# Reading the interface of a minibinder for ribosomal protein eS17

The starting design is a helical minibinder of 93 residues, modelled with its first helix lying across the target and its fourth helix touching beside it. The target is small ribosomal subunit protein eS17 from Heimdallarchaeum.

Target sequence: MGNVRTSQIKKLAKQIVRDFHDQLNLDFQNNKHVVEQVCSPMTKHMRNRIAGYVTRIMRKFQDKTIQVLEEL

Starting design: DEDIFKILKIFIKIKKIFKEYENKKISASKFEKIASELFKELLKVLKKIHKKVGDEAEKIIKSLQEAFKKGKSFEEYKKDLKKLEKFVQEKLQ

This is the structural model for those sequences.
């Protein structure tokens, strides 16, 4: 199984949020397009997994569970 | 796979530094230094996986860096980076 593990997916998502939060929002489709643009050599399945976790992180900012990027 | 994860991390960092330079958050000197370091890290992983792919990627990277130093626009540099990304994607599938 050469797949990128869930912990690695979370790490990539956190990195993308830290680096590109100004292009991210609460809309999964927007976040999926941003992930595709910033992380090219990946499968569609992996892109969707990363985008899902990115969207969850953005919702935490919206509901103030997280307030600053350093909390990631 | 750990090597694929490393490649993805490095490309995200490269895109970040290109964005920071475009947004004037860093100097041209700092941009070139950081980009060069990231390209070296990328090449190390690529050569580990596939020496011939890494050698070809090295030629592409040297060419795009030299062209930018000689006055190619940043917009063209971004297009050249996309070509590198496509090359890597195709060779690692």
């Amino acid at each position: 199984m050469g797949n990128v593990r869930t912990s690695q997916i979370k790490k990539l998502a956190k990195q993308i949020v830290r680096d590109f939060h100004d292009q991210l929002n609460l809309d999964f489709q927007n976040n999926k397009h941003v992930v595709e643009q910033v992380c090219s050599p990946m499968t569609k399945h992996m892109r969707n997994r990363i985008a899902g976790y990115v969207t969850r992180i953005m919702r935490k900012f919206q509901d103030k569970t997280i307030q600053v990027l350093e909390e990631l | 796979d750990e090597d694929i994860f490393k490649i993805l991390k490095i490309f995200i960092k490269i895109k970040k530094i290109f964005k920071e330079y475009e947004n004037k958050k860093i100097s041209a000197s700092k941009f070139e230094k950081i980009a060069s370091e990231l390209f070296k890290e990328l090449l190390k992983v690529l050569k580990k996986i596939h020496k011939k792919v890494g050698d070809e990627a090295e030629k592409i990277i040297k060419s795009l860096q030299e062209a930018f130093k000689k006055g190619k626009s940043f917009e063209e540099y971004k297009k050249d980076l996309k070509k590198l990304e496509k090359f890597v994607q195709e060779k690692l599938q």

Every structure and outcome here is computed rather than measured.

Along helix 1, the binder's Phe5, Leu8, Phe11 and Ile12 cover a largely nonpolar target surface that includes Leu12, Ile16, Cys39, Pro41 and Met46. Further along, binder Lys16 and Lys19 form salt bridges with target Asp19 and Asp22. From helix 4, Glu85 and Gln89 meet the target's loop at Ser40 and Pro41.

## F5Y+I7P+I12F

Predicted binding with F5Y+I7P+I12F worsens sharply. The variant cannot be placed reliably on the target, so its contacts are unknown. Binder Ile7 has no steady contact to lose, but proline lacks the backbone NH that helices use and could distort helix 1. Phenylalanine also adds bulk where Ile12 meets target Gln15, Ile16 and Cys39. Neither explanation is tested alone, and the starting design stays.

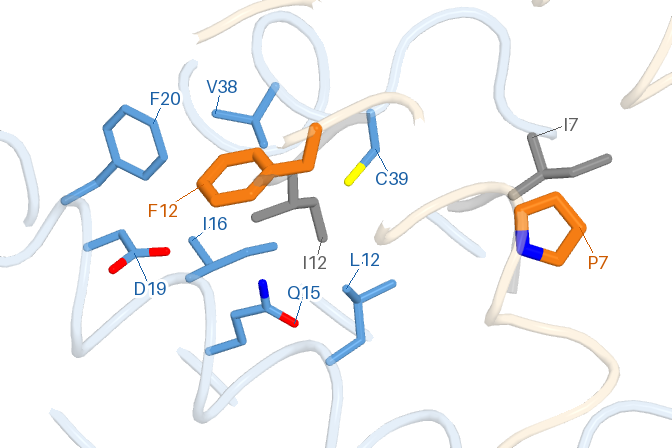
I12F and I7P near target Leu12, Gln15, Ile16 and Cys39, with old side chains in gray, new ones in orange and target residues in blue. These views use one predicted model apiece and draw its polar contacts as dashes; the text follows the consensus of the predictions, so the two can differ.

## D1S

With D1S, affinity for the target will probably increase. The binder's Asp1 only grazes target Asn3 and Val4, whereas serine settles against Asn3 and hydrogen-bonds to its backbone. A small, neutral polar residue seems to fit more easily beside the target's N-terminal loop. D1S is carried forward as the best design so far.

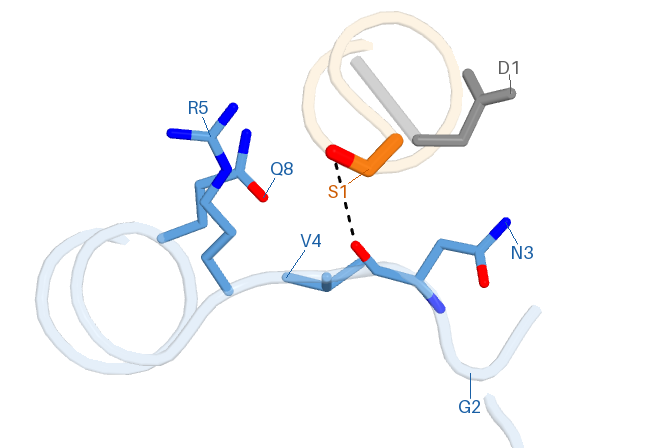
D1S beside target Gly2, Asn3 and Val4.

## L8R

Modelled engagement of the target by the L8R variant wanes dramatically. Binder Leu8 nestles among target Leu12, Cys39, Pro41 and Met46. Arginine keeps Leu12 and Met46 but loses the others, and binder Glu2 gives up its hydrogen bond to target Gln8. The likely problem is a charge placed in a greasy patch with no acidic partner. Leucine stays.

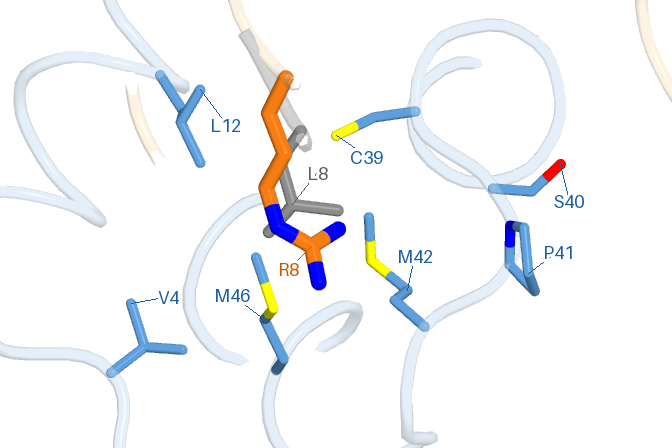
L8R among target Leu12, Cys39, Pro41 and Met46.

## I12Y+E85H+L92V

When I12Y+E85H+L92V is introduced, the predicted complex is much weaker. Binder Tyr12 reaches target Asp19, Phe20 and Val38 and makes new hydrogen bonds, but leaves Leu12 and Cys39, which isoleucine touched. Binder His85 adds hydrogen bonds around target Ser40, and Val92 trades target Met1 for Pro41.

Meanwhile, binder Leu8 loses target Leu12, and the bond from binder Glu2 to target Gln8 disappears. The new contacts may come at the expense of helix 1's fit, and the set is dropped.

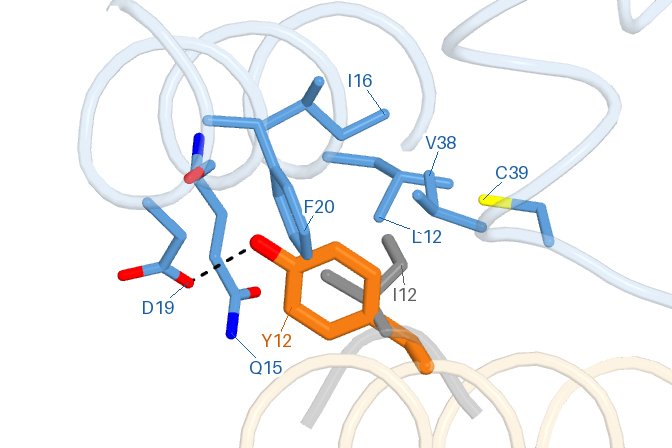
I12Y near target Gln15, Ile16, Asp19 and Phe20.

## L8R+K16G+E85D

L8R+K16G+E85D may render the binder far less potent at binding the target than the best design so far. No dependable arrangement of the complex emerges. L8R is already costly alone, and glycine both removes binder Lys16's salt bridge to target Asp19 and tends to loosen helices. The effect of shortening binder Glu85, beside target Ser40, cannot be separated out.

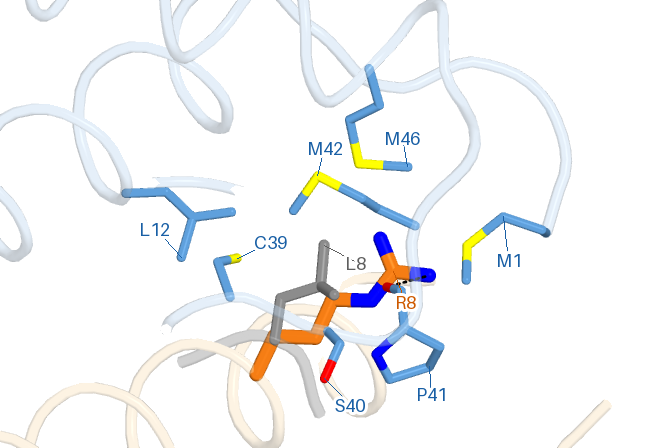
L8R with target Leu12, Cys39, Pro41 and Met46 drawn around it.

## Q89L

Here's the takeaway for Q89L: predicted binding deteriorates. In the best design so far, binder Gln89 rests on target Pro41 and hydrogen-bonds to the backbone of Met42. Leucine cannot make that bond and only skims target Ser40 and Met42. Binder Leu8 and Phe11 also lose Pro41, suggesting that the amide helps hold this target loop against the binder. Glutamine stays.

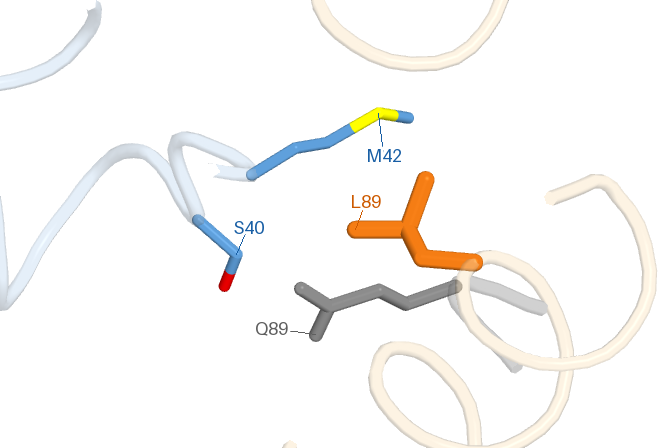
Q89L near target Ser40 and Met42, with the old binder laid onto the new pose.

## K82P+Q89F

Computed binding with K82P+Q89F worsens. Binder Phe89 keeps contact with target Pro41 but, like leucine, offers no hydrogen bond to Met42. Pro82 gives up lysine's faint contact with target Gln37 and may disturb the binder's helix 4. Either substitution could be responsible, and neither is kept.

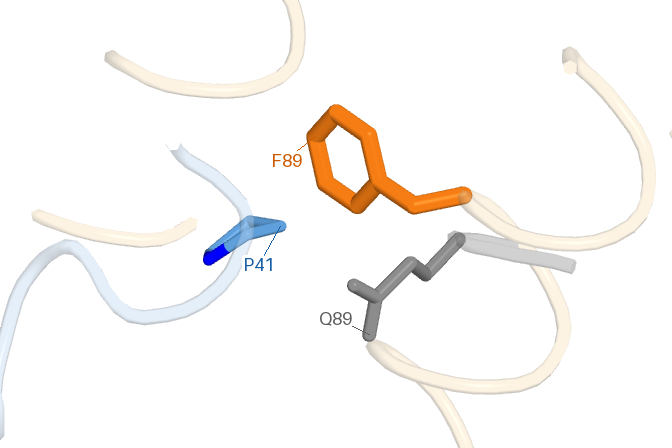
Q89F beside target Pro41.

## I4M

With I4M, affinity will probably stay put. Binder Ile4 lies against target Met1, while methionine only brushes Pro41, and binder Leu8 picks up target Met42. Exchanging one nonpolar side chain for another seems to rearrange this edge at little net cost. The D1S design remains the best so far.

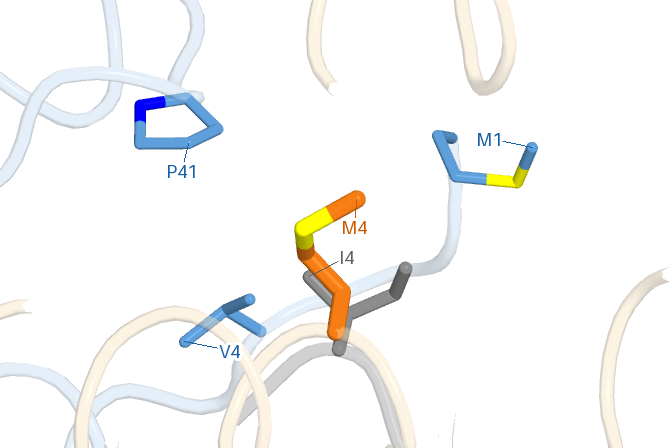
I4M near target Met1, Val4 and Pro41.

## I12M+K19L+L92A

Predicted engagement by the I12M+K19L+L92A variant wanes. Binder Met12 keeps isoleucine's partners and adds target Val38. Leu19 still touches target Phe20 but loses lysine's salt bridge to Asp22 and hydrogen bond to the Asp19 backbone. Ala92 no longer reaches target Met1, and binder Leu8 and Phe11 slip off Pro41. These losses plausibly outweigh the gains, and the set is dropped.

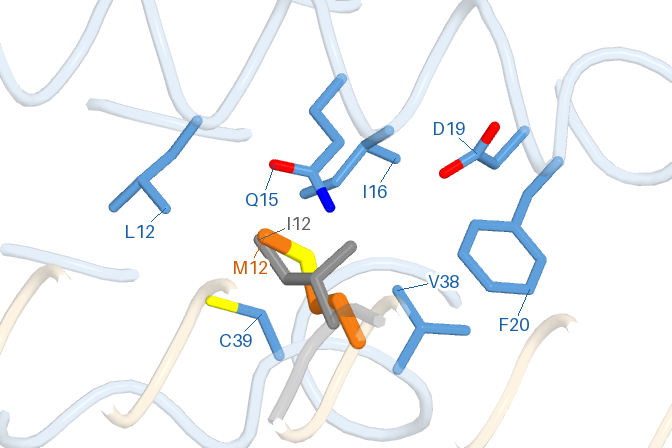
I12M among target Leu12, Gln15, Ile16, Val38 and Cys39.

## V88L+Q89N+Q93L

When V88L+Q89N+Q93L is introduced, the complex is expected to be tighter. Binder Gln93 has no stable partner, but leucine there covers target Pro41, Met42 and Thr43. Asn89, still an amide, preserves both the Pro41 contact and the hydrogen bond to the Met42 backbone. Leu88 touches Pro41 less than valine did, while binder Leu92 gains it.

The added nonpolar cover at the binder's C terminus is a plausible cause, though no substitution is isolated. All three are carried forward.

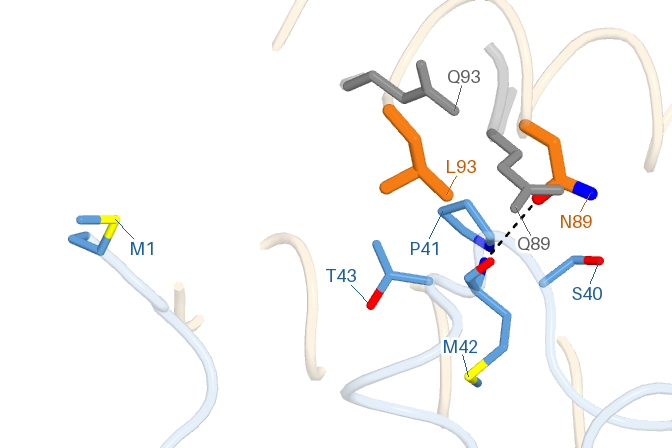
Q89N and Q93L along target Ser40, Pro41, Met42 and Thr43.

## F5S+L8I+N89F

F5S+L8I+N89F may leave the binder much less potent than the best design so far. Its position on the target is uncertain, so only the old contacts offer clues. Serine removes the ring lying over target Gln8, Lys11 and Leu12, isoleucine changes the shape facing Leu12 and Pro41, and phenylalanine removes the amide that bonds to Met42. The blame cannot be divided, and none is kept.

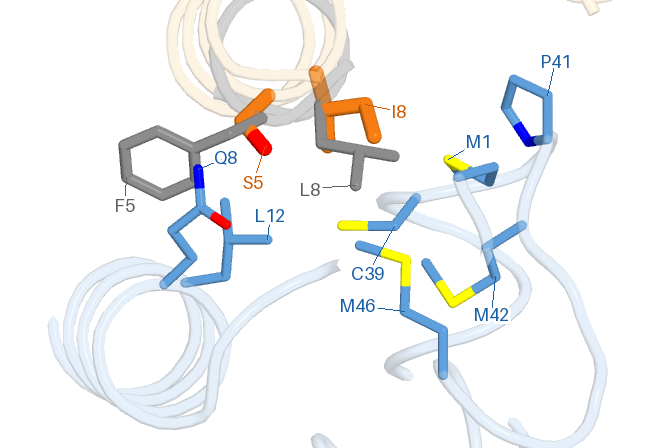
L8I and F5S near target Gln8, Leu12 and Pro41.

## E2Y+F5Y

The takeaway for E2Y+F5Y is that predicted binding improves. Binder Glu2 had a salt bridge to target Arg5 and a hydrogen bond to Gln8. Tyr2 instead lies against target Met1 and Gly2, and its backbone bonds to those of Met1 and Asn3. Binder Ile4 also forms a backbone bond with Asn3, and Asp3 takes over the bond to Gln8.

Binder Tyr5 touches the same residues as phenylalanine did. The gain may therefore come from the two N termini pairing up, although the substitutions are not tested apart. Both join the best design so far.

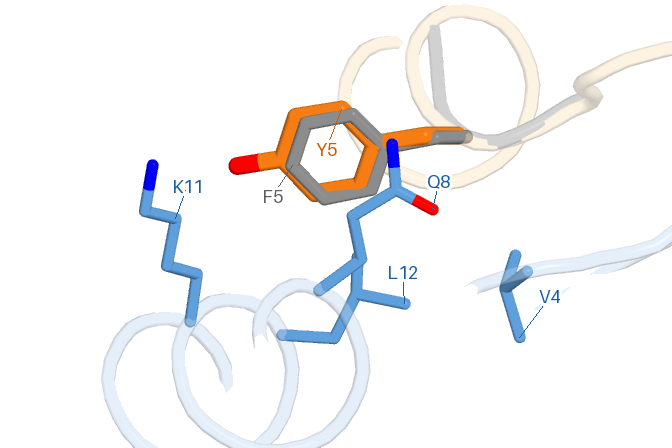
F5Y against target Gln8, Lys11 and Leu12.

## I4K+K15V

Modelled binding with I4K+K15V worsens greatly. Binder Ile4 now touches target Gly2, Asn3 and Met46, and lysine shifts to Met1 and Val4, losing the backbone bond to Asn3. Neighbouring Tyr2 loses its hold on target Met1 and Gly2. Binder Val15 touches target Phe20 and Val38 but cannot replace lysine's hydrogen bond to the Gln37 backbone. Anchors at both ends of helix 1 appear to suffer, and the pair is dropped.

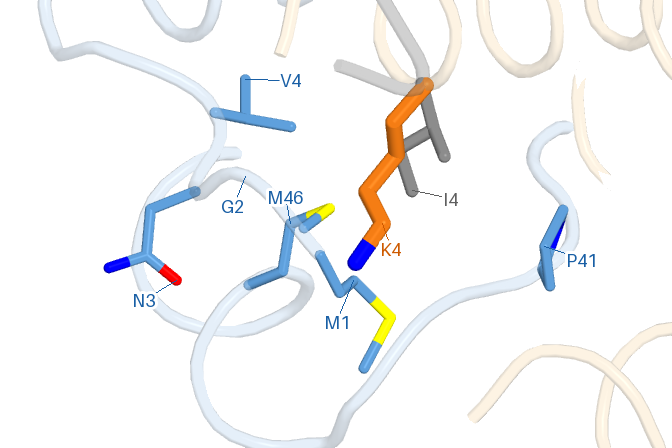
I4K near target Met1, Gly2, Asn3, Val4 and Met46.

## Y2Q+Y5Q+I12M

With Y2Q+Y5Q+I12M, affinity will probably decrease steeply. No trustworthy bound structure results. The glutamines remove aromatic surface facing target Met1 and Gly2 at one site and Gln8, Lys11 and Leu12 at the other, while methionine makes binder position 12 more flexible. Their individual effects are unresolved, and the best design so far stands.

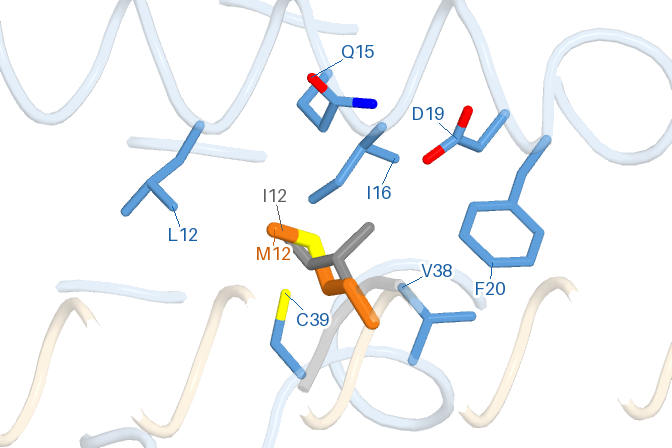
I12M near target Gln15, Ile16 and Cys39.

## Y5D+F11A+K16G

Computed engagement by the Y5D+F11A+K16G variant falls away badly, and the binder finds no convincing placement. Aspartate puts a charge where the ring met target Leu12, alanine removes the bulk beside target Ser40, and glycine gives up the salt bridge to target Asp19 and the contact with Phe20. Helix 1 probably loses too much at once, and none of these is kept.

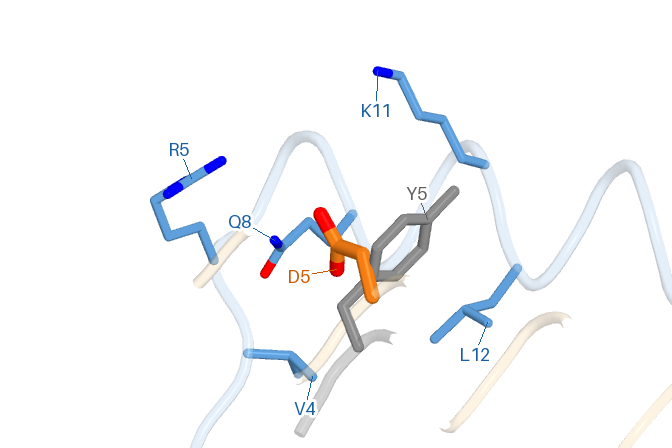
Y5D near target Gln8, Lys11 and Leu12, with the variant laid onto the earlier design's pose.

## Y5S+L93M

When Y5S+L93M is introduced, the predicted complex is about as tight as before. Binder Ser5 retains only target Gln8. Met93 keeps target Pro41 and Thr43 and exchanges Met42 and Met46 for Gly2. Binder Ile4 gains target Val4, and Leu88 gains Pro41.

The contacts do not fully explain this tolerance, but a ring at position 5 is apparently dispensable in this setting. With no clear gain, Tyr5 and Leu93 stay.

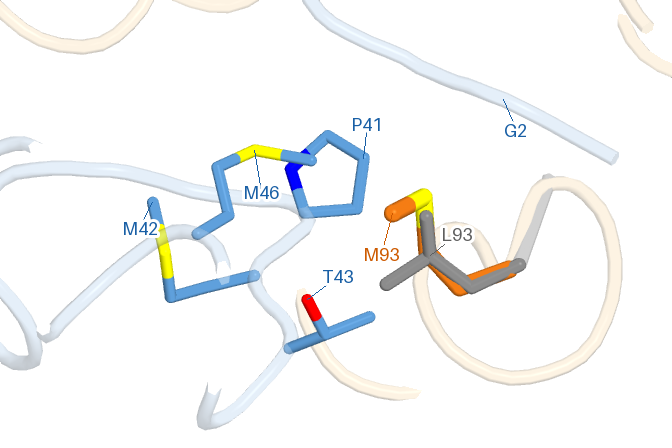
L93M near target Gly2, Pro41, Met42, Thr43 and Met46.

## L8R on the Tyr2 and Tyr5 design

L8R may make the binder far less potent than the best design so far. Binder Leu8 here touches target Leu12, Cys39, Ser40 and Pro41, and with arginine the complex can no longer be modelled with confidence. The added contacts at the binder's termini do not appear to offset a charge in this central patch, so leucine stays.

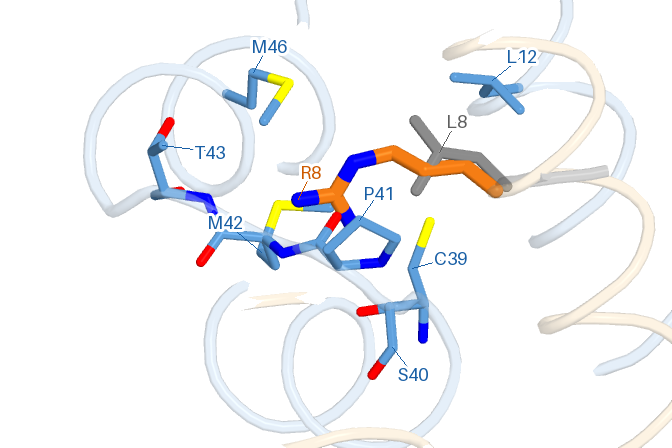
L8R near target Leu12, Cys39, Ser40 and Pro41, with the variant laid onto the earlier design's pose.

## L92D+L93V

For L92D+L93V, the takeaway is that predicted binding deteriorates. Binder Leu92 touches target Pro41 and forms a backbone bond with Gly2, whereas aspartate only grazes Met1. Val93 makes just glancing contacts where leucine spanned target Pro41, Met42, Thr43 and Met46. Binder Tyr2 also loses target Met1 and Gly2, suggesting that the binder's two ends support each other. Both leucines stay.

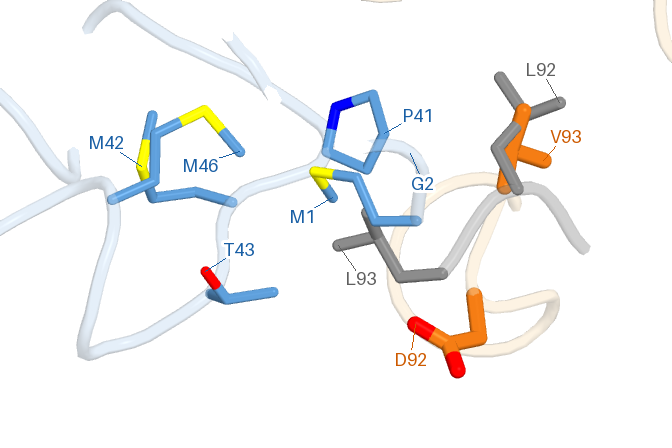
L93V and L92D near target Met1, Gly2, Pro41 and Met42.

## The final design and what this target wants

The best design overall carries D1S+E2Y+F5Y+V88L+Q89N+Q93L. Its predicted binding is far better than that of the starting design, and its interface is modelled with confidence.

Final design: SYDIYKILKIFIKIKKIFKEYENKKISASKFEKIASELFKELLKVLKKIHKKVGDEAEKIIKSLQEAFKKGKSFEEYKKDLKKLEKFLNEKLL

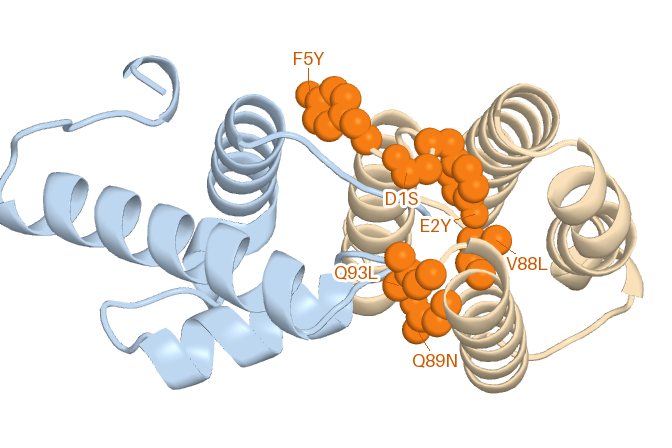
The whole final complex, with the target in pale blue, the binder in pale orange and side chains that differ from the start as orange spheres.

The predictions favor a nonpolar centre on the binder's helix 1, with Leu8 facing target Leu12, Cys39 and Pro41, and Ile12 beside Ile16. Arginine at position 8 is the clearest thing to avoid. Replacements for Ile12 fare poorly too, though only in combinations. Further along, the favored designs keep Lys15, Lys16 and Lys19, which supply a hydrogen bond to the target's Gln37 backbone and salt bridges to Asp19 and Asp22.

At the binder's N terminus, the predictions favor Ser1, and Tyr2 with a nonpolar residue at position 4, where the backbone can pair with the target's first residues. Position 5 carries tyrosine but seems more forgiving.

At the C terminus, they favor an amide at binder position 89 to bond with the target's Met42 backbone, and long nonpolar side chains at 92 and 93 to cover the Pro41 loop. Designs that remove that amide, shorten or charge Leu92, or put proline or glycine into the contacting helices are all predicted to bind less well, though most of those substitutions are seen only alongside others.